# Refining a minibinder against an ESAT-6-like protein

The target, an ESAT-6-like protein from Thermomonosporaceae: MANQSSVNRQHMQQAAGKVQDAHGQIGQVKGQLNAHHGELQGAWKGESSAAFGQVYTLFETEFSKVLKDLNLIHEKLVDTKVKYERAEQEKTGRVNGLKGLVNG

The starting binder, 79 residues long: MKELFRLIVQILRKAENLVAPFLKFLDDALPPPPGFPPPPDDDDDDDDDDIRIPIRKLRRERRNLSSRIRIFEILLSAL

Predicted starting complex, target first:
């Protein structure tokens, strides 16, 4: 009848994996952005370069916020998955414990 | 010089394209509570370890990222 709990665990597992992948890829993007920003500063001088540098810093700040919030989402997904696994282990442990009392 | 700016825009768009599908997947995986309206008085401050807080922040951050990319593209087209 109801497989809603197992479907929710599957979705949380997939979401946790996708968050981890996104976090890693955004980190790589941030690193590539910093490298290109350094190349630009070395090759381009003037007031226009300084203005783009300020915009670039805003992007760096935004990526840091994204990485922080992805980390929090991952932590919450893992915490929720652990709660579901413990609930299933407790049900299984009670059944096995009853079988142990009967069988010896 | 212009090629470096184009690379930067491509990288920023990749970052946006990574975040947007993830937010959609989370919307599908985490349906709203059916017996409760959106909590307007439920400040997202401190009494809630709910995953919804960082997801809402991530949506805002994705919108900010999109807006800043558009501004940056406009600046580049003015070159």
């Amino acid at each position: 009848m109801a497989n809603q709990s197992s479907v929710n665990r599957q979705h949380m597992q997939q979401a946790a994996g996708k968050v981890q992948d996104a976090h890693g890829q955004i980190g790589q993007v941030k690193g590539q952005l910093n490298a290109h920003h350094g190349e630009l500063q070395g090759a381009w001088k003037g007031e226009s370069s300084a203005a783009f540098g300020q915009v670039y810093t805003l992007f760096e700040t935004e990526f840091s916020k994204v990485l922080k919030d992805l980390n929090l989402i991952h932590e919450k997904l893992v915490d929720t998955k652990v709660k579901y696994e413990r609930a299933e282990q407790e049900k299984t442990g009670r059944v096995n414990g009853l079988k142990g009392l009967v069988n010896g | 010089m212009k090629e470096l700016f184009r690379l930067i825009v491509q990288i920023l768009r990749k970052a946006e394209n990574l975040v947007a599908p993830f937010l959609k997947f989370l919307d599908d995986a985490l349906p709203p509570p059916p017996g409760f309206p959106p909590p307007p008085d439920d400040d997202d401050d401190d009494d809630d370890d709910d995953i919804r807080i960082p997801i809402r922040k991530l949506r805002r951050e994705r919108r900010n990222l999109s807006s800043r990319i558009r501004i940056f593209e406009i600046l580049l087209s003015a070159l």

The site is a long, mostly helical surface. Target residues Leu33, Leu40, Trp44, Phe52, Phe59, Phe63, Val66 and Ile73 form a hydrophobic strip, bordered by charged residues such as Glu62, Lys65, Asp69 and Lys76. The binder lays its first and third helices along this strip. All structures and outcomes here are computed predictions, with no binding measured.

## Round 1: L58I + E61K

In the binder's third helix, Leu58 rests against target Val66. Binder Glu61 meets target Glu62, Lys65 and Val66, close to the like charge of Asp69.

The variant's predicted affinity comes out behind that of the starting design. Its position on the target is uncertain, so new contacts cannot be assigned. Reversing a charge near acidic neighbors looks attractive, but its effect cannot be separated from that of the β-branched isoleucine. Neither change is kept.

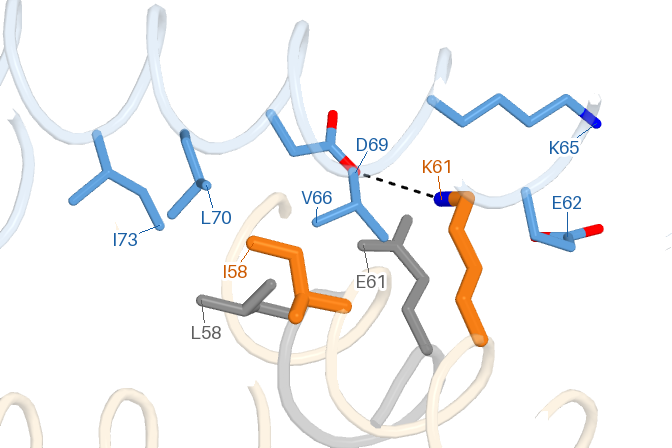
L58I + E61K near target Glu62, Lys65, Val66 and Asp69, with old side chains gray, new ones orange and target residues blue. Only one of the repeated predictions is pictured each time, with dashes for its possible hydrogen bonds; the discussion ignores those that don't recur across predictions.

## Round 2: F25V

Phe25, in the binder's first helix, lies across target Gln14, Ala15 and Lys18.

F25V is predicted to reduce affinity relative to the starting design, and no reliable binding arrangement emerges. Valine is probably too short to cover the surface the ring spans, and it is also less favorable in a helix. Phe25 stays.

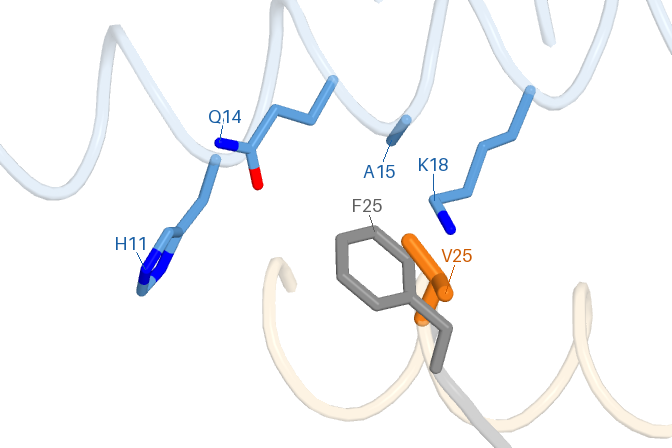
F25V beside target His11, Gln14, Ala15 and Lys18.

## Round 3: F25V + A29F

The same replacement of binder Phe25 is paired with a phenylalanine one turn along, where Ala29 touches target His11.

With both installed, the binder is modelled as inferior to the starting design, again without a dependable placement. A ring at position 29 apparently cannot make up for the one removed at 25, and the pair is dropped.

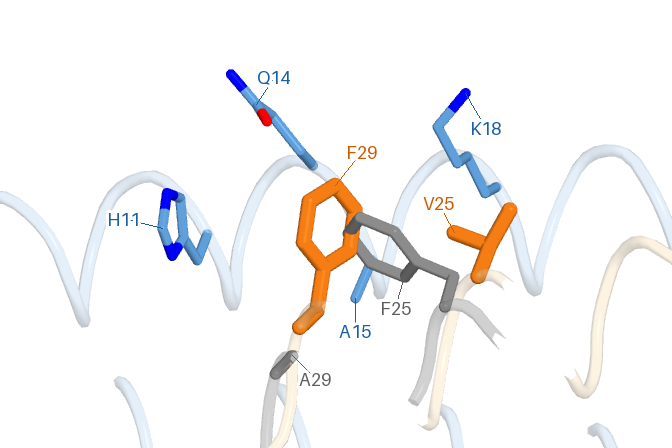
F25V + A29F beside target His11, Gln14, Ala15 and Lys18.

## Round 4: E61F

This change puts an aromatic ring in place of binder Glu61, which lies against target Glu62, Lys65 and Val66.

Computed binding is weaker than that of the starting design, and the geometry of the complex is unresolved. A bulky hydrophobe may be ill suited to this largely charged border, even though it removes the acid near target Asp69. The change is discarded.

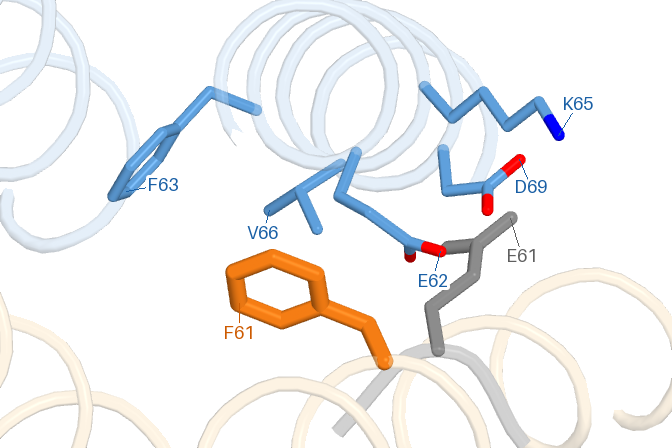
E61F among target Glu62, Phe63, Lys65, Val66 and Asp69.

## Round 5: E61Q + L65R

Binder Glu61, beside target Lys65 and Val66, becomes an amide. Binder Leu65, which only grazes target Phe59 and Phe63, becomes arginine.

Set against the starting design, the variant falls behind in predicted affinity and has no well-defined binding mode. Placing a charge against two aromatic rings could be costly, but either change might be responsible. Both are set aside.

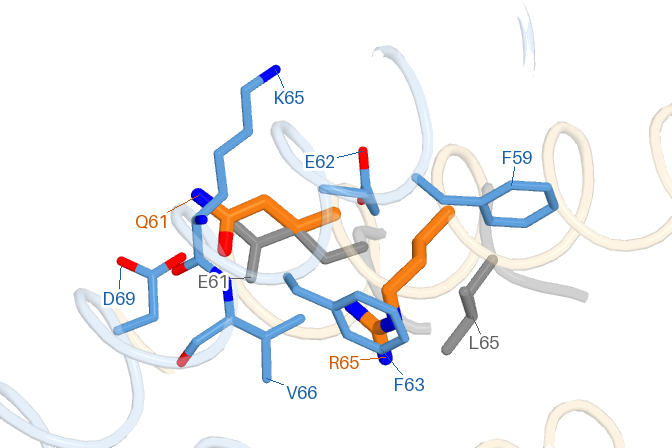
E61Q + L65R laid onto the earlier design's pose, near target Phe59, Glu62, Phe63 and Lys65.

## Round 6: D49A + E61N

Asp49, in the binder's acidic second helix, forms a salt bridge with target Lys76. It changes along with binder Glu61, the neighbor of target Glu62, Lys65 and Val66.

The pair is expected to lower affinity relative to the starting design, and the binder cannot be placed with confidence. Alanine cannot form the salt bridge, and asparagine is a poor helix former. Either could contribute, and neither is kept.

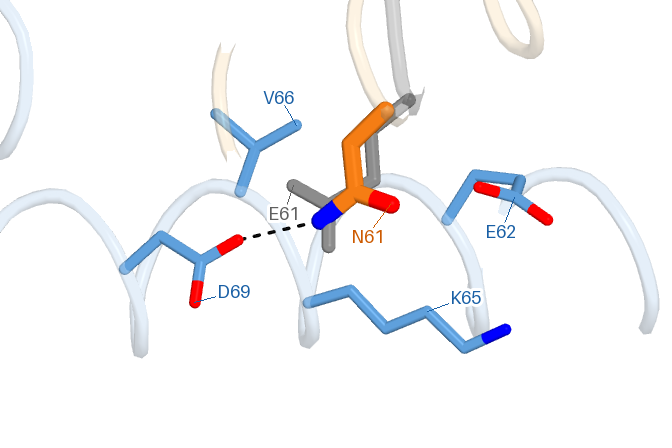
E61N near target Glu62, Lys65, Val66 and Asp69.

## Round 7: E61Q

On its own, this change removes the charge of binder Glu61 while preserving its approximate shape against target Glu62, Lys65 and Val66.

E61Q yields an inferior binder in the model, with an uncertain docking position, and is dropped. Relieving repulsion from target Asp69 is thus not enough. Attraction to target Lys65 may matter, or the starting complex may be so marginal that small disturbances unsettle it.

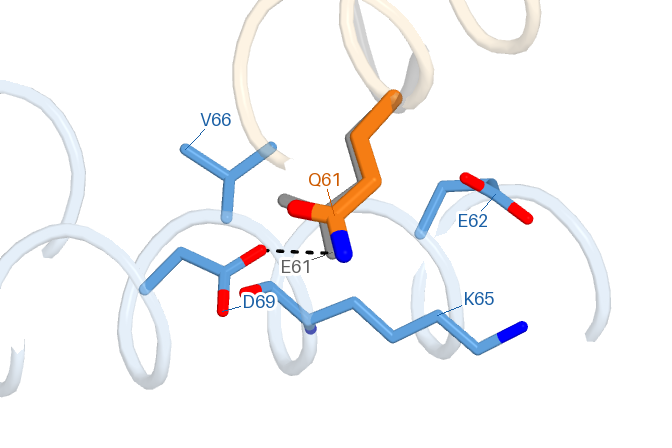
E61Q near target Glu62, Lys65, Val66 and Asp69.

## Round 8: A15N + I51F

Binder Ala15 sits against target Phe63. Ile51, early in the binder's third helix, nestles among target Ile73, Lys76 and Leu77.

Binding is predicted to be weaker than for the starting design, with no trustworthy structure to inspect. Asparagine brings a polar group to a hydrophobic contact, while phenylalanine may crowd the space that isoleucine fills. Their effects are inseparable, and the starting design remains the best so far.

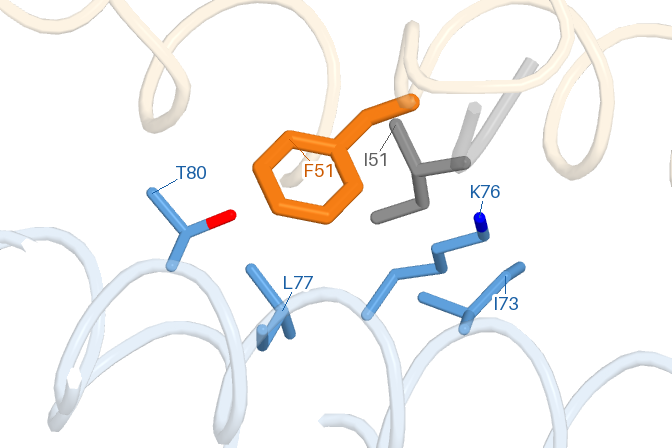
I51F beside target Ile73, Lys76, Leu77 and Thr80.

## Round 9: I11E

Ile11, in the binder's first helix, contacts target Val29.

The predicted affinity of I11E comes out ahead of the starting design. Glu11 lies against target Gln32 and Leu33, while binder Lys14 takes up Val29 and binder Ile8 gains target His36. Glutamate plausibly suits the edge of the strip, where its methylenes can cover leucine while its charge stays near polar groups and water. This becomes the best design so far.

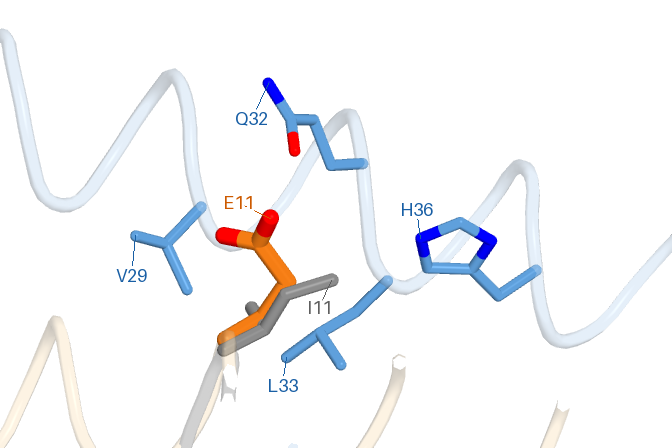
I11E beside target Val29, Gln32, Leu33 and His36.

## Round 10: L12M

Binder Leu12 now reaches into the strip at target Leu33, Phe59 and Phe63.

Compared with the best design so far, L12M is predicted to leave affinity about the same. Methionine keeps Leu33 and Phe59 but trades Phe63 for Tyr56. Elsewhere, binder Phe72 gains target Val55 and Tyr56, while the salt bridge from binder Arg68 to target Glu62 disappears. Gains and losses seem to balance, and the change is not adopted here.

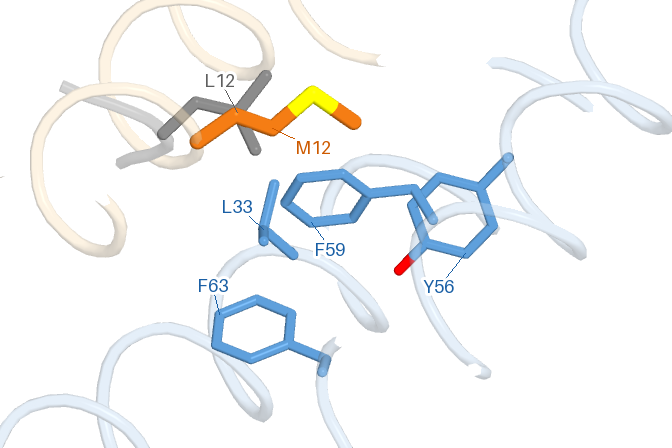
L12M among target Leu33, Tyr56, Phe59 and Phe63.

## Round 11: D47N + E61S

Binder Asp47 has no lasting contact with the target. Binder Glu61 now lies against target Lys65 and Val66, still near Asp69.

With these changes installed, the binder is modelled as roughly equivalent to the best design so far. Ser61 and binder Asn64 hydrogen-bond to target Glu62, and Asn47 brushes target Lys83, but binder Ile51 loses target Ile73. Glutamate therefore seems dispensable at position 61 in this background, perhaps because a small polar residue offers a compensating bond. The pair is not kept.

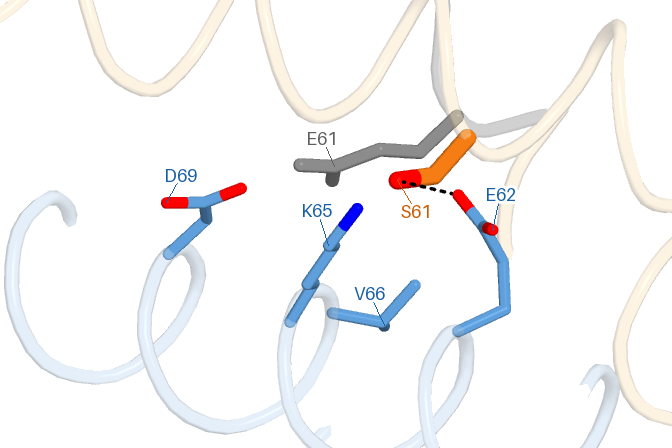
E61S near target Glu62, Lys65, Val66 and Asp69.

## Round 12: M1I + P39S

Met1, at the binder's tip, touches target Leu40 and Trp44. Pro39 lies in a binder loop with no steady hold on the target.

Computed binding is weaker than that of the best design so far. Ile1 keeps both partners and Ser39 gains none. Farther away, binder Leu18 loses target Ile26 and binder Phe72 gains target Val55. These shifts offer no clear explanation, and both changes are discarded.

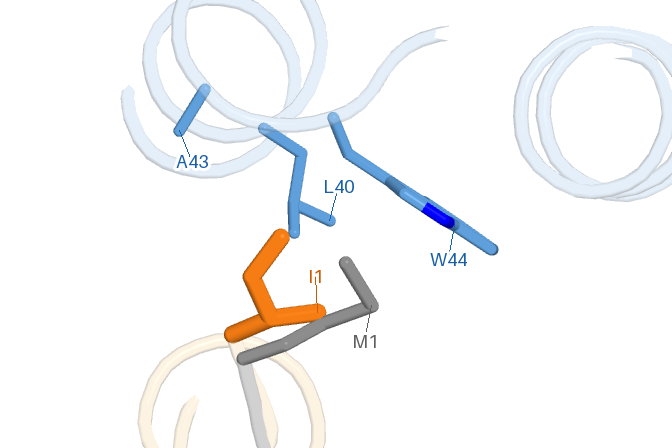
M1I beside target Leu40, Ala43 and Trp44.

## Round 13: L18I + D28N

In the binder's first helix, Leu18 contacts target Gln25 and Ile26, while Asp28 just skims target His11.

In predicted affinity, the variant moves ahead of the best design so far. Ile18 keeps both partners and adds target Ala22, whereas Asn28 remains peripheral. A closer fit of the branched side chain is a plausible reason, although the lost charge may also contribute. Both changes are carried forward.

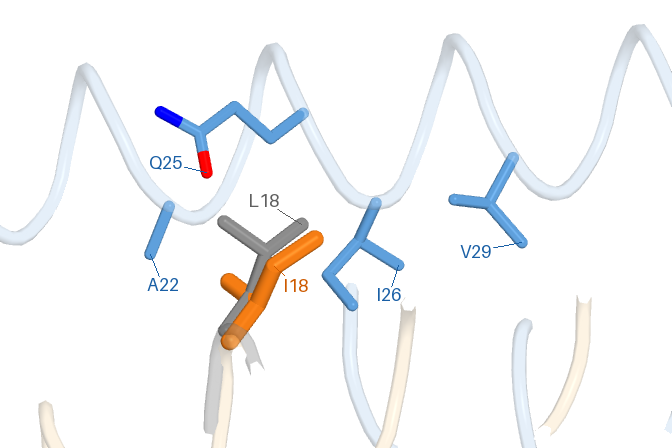
L18I beside target Ala22, Gln25, Ile26 and Val29.

## Round 14: M1I

Binder Met1, whose steady partner is now target Trp44, is replaced on its own.

M1I is predicted to reduce affinity relative to the best design so far. Isoleucine touches both target Leu40 and Trp44, so the contacts do not account for the decline. Methionine's flexibility may let it settle better against the tryptophan, which would also fit round 12. Met1 stays.

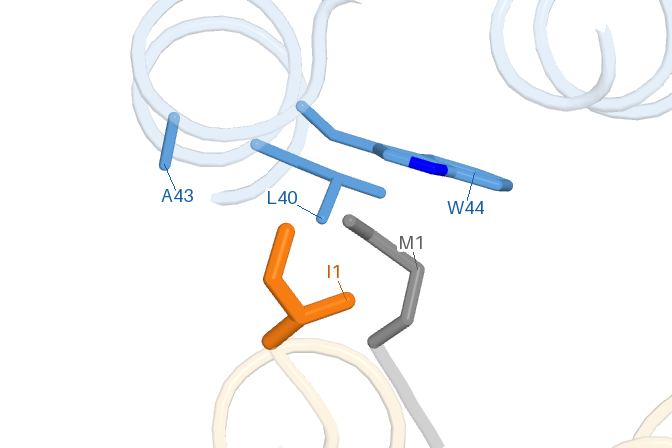
M1I near target Leu40, Ala43 and Trp44.

## Round 15: M1I + P54W + K57N + L58K

The change at binder Met1, beside target Trp44, is joined by three in the third helix. Binder Pro54 contacts target Leu72 and Ile73, binder Lys57 meets target Asp69, and binder Leu58 covers target Val66 and Ile73.

The result is modelled as far inferior to the best design so far, and no convincing complex forms. Lysine at 58 would put a charge on the hydrophobic strip, tryptophan would add considerable bulk, and asparagine would remove a positive charge beside Asp69. No single change can be blamed, and all are dropped.

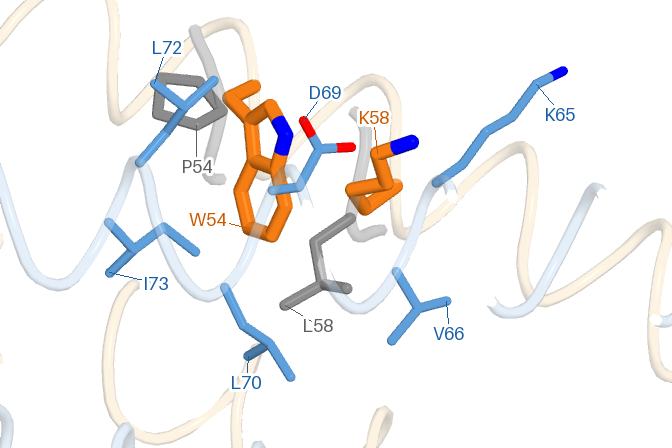
P54W + L58K laid onto the earlier design's pose, near target Val66, Asp69, Leu72 and Ile73.

## Round 16: F22I + F72Y

Binder Phe22, in the first helix, contacts target Lys18, Val19 and Leu70. Binder Phe72, in the third, touches target Val55.

Predicted binding is stronger than that of the best design so far. Ile22 exchanges Leu70 for target Ala22, and binder Leu58 picks up Leu70. Tyr72 spreads across target Phe52, Val55 and Phe59, although binder Ile8 loses Phe52. The smaller residue at 22 may let the helices settle while tyrosine engages the aromatic patch. The two are kept and share the credit.

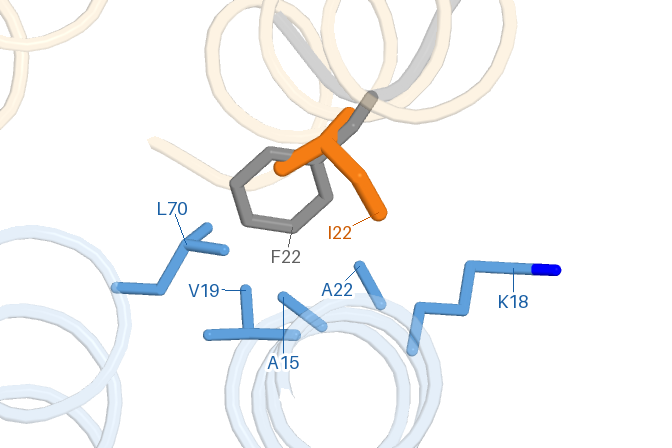
F22I among target Ala15, Lys18, Val19, Ala22 and Leu70.

## Round 17: F5L + L12M + D47N + R68Y

Binder Phe5 contacts target Leu40, Trp44 and Phe52, and binder Leu12 contacts target Leu33, Phe59 and Phe63. Binder Asp47 has no regular partner. Binder Arg68 lies on target Leu58 and Phe59 and forms a salt bridge with Glu62.

This variant's predicted affinity comes out ahead of the best design so far. Leu5 retains the same partners, Met12 again trades Phe63 for Tyr56, and Asn47 stays free. Tyr68 gives up the salt bridge but lies against target Leu58, Phe59 and Glu62. Binder Leu75 gains target Ala51, while Tyr72 loses Phe59.

Aromatic packing at 68 may outweigh the lost ion pair. L12M and D47N appeared earlier in neutral variants, which points toward F5L or R68Y, but the background differs and neither is isolated. All four are kept.

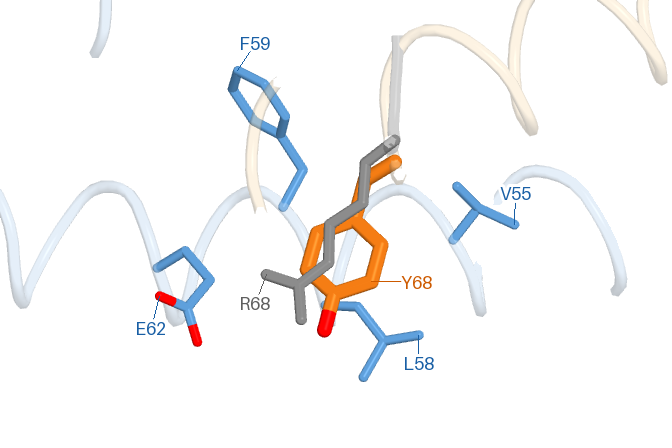
R68Y beside target Val55, Leu58, Phe59 and Glu62.

## The resulting design

The best design overall carries F5L + I11E + L12M + L18I + F22I + D28N + D47N + R68Y + F72Y. It is predicted to bind far better than the start, with a confidently modelled interface.

Its sequence: MKELLRLIVQEMRKAENIVAPILKFLDNALPPPPGFPPPPDDDDDDNDDDIRIPIRKLRRERRNLSSYIRIYEILLSAL

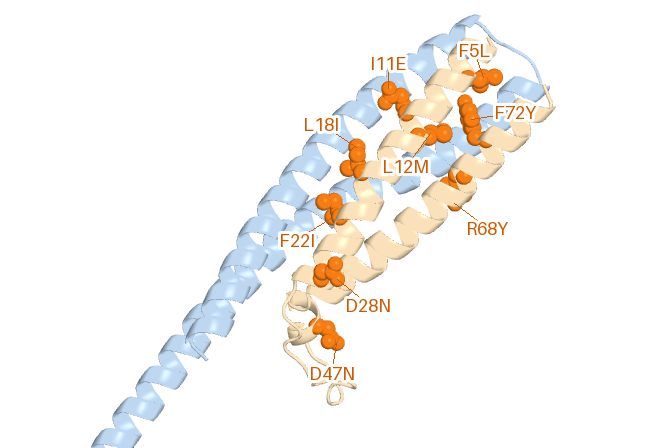
The final complex, with the target pale blue, the binder pale orange and side chains that differ from the start shown as orange spheres.

## What this target wants from a binder

The predictions favor hydrophobic coverage of the whole strip by two helices. In the binder's first helix, flexible Met1 and aliphatic residues at 4, 5 and 8 cover the region around target Leu33, Leu40 and Trp44. Leucine or methionine at 12 and alanine at 15 face target Phe59 and Phe63. Isoleucines at 18 and 22 fit around target Ala22, and an aromatic ring at 25 spans target Gln14, Ala15 and Lys18.

In the third helix, compact nonpolar residues at 51, 54, 55 and 58 surround target Ile73. Leu65 and tyrosines at 68 and 72 cover the patch running from target Phe52 to Phe63, though support for each tyrosine comes only from combined changes.

The borders suit polar side chains. Glutamate at binder position 11, beside target Gln32, is the one change shown to improve predicted binding by itself. Position 61 accepts glutamate or, in the one context tried, serine.

The predictions disfavor valine at binder position 25, isoleucine at 1, and phenylalanine or glutamine at 61 in the starting background. Combined changes also caution against charged or polar groups at 15, 58 and 65, and against added bulk at 51 and 54. An extra contact or one less like-charge pair does not by itself ensure better predicted binding.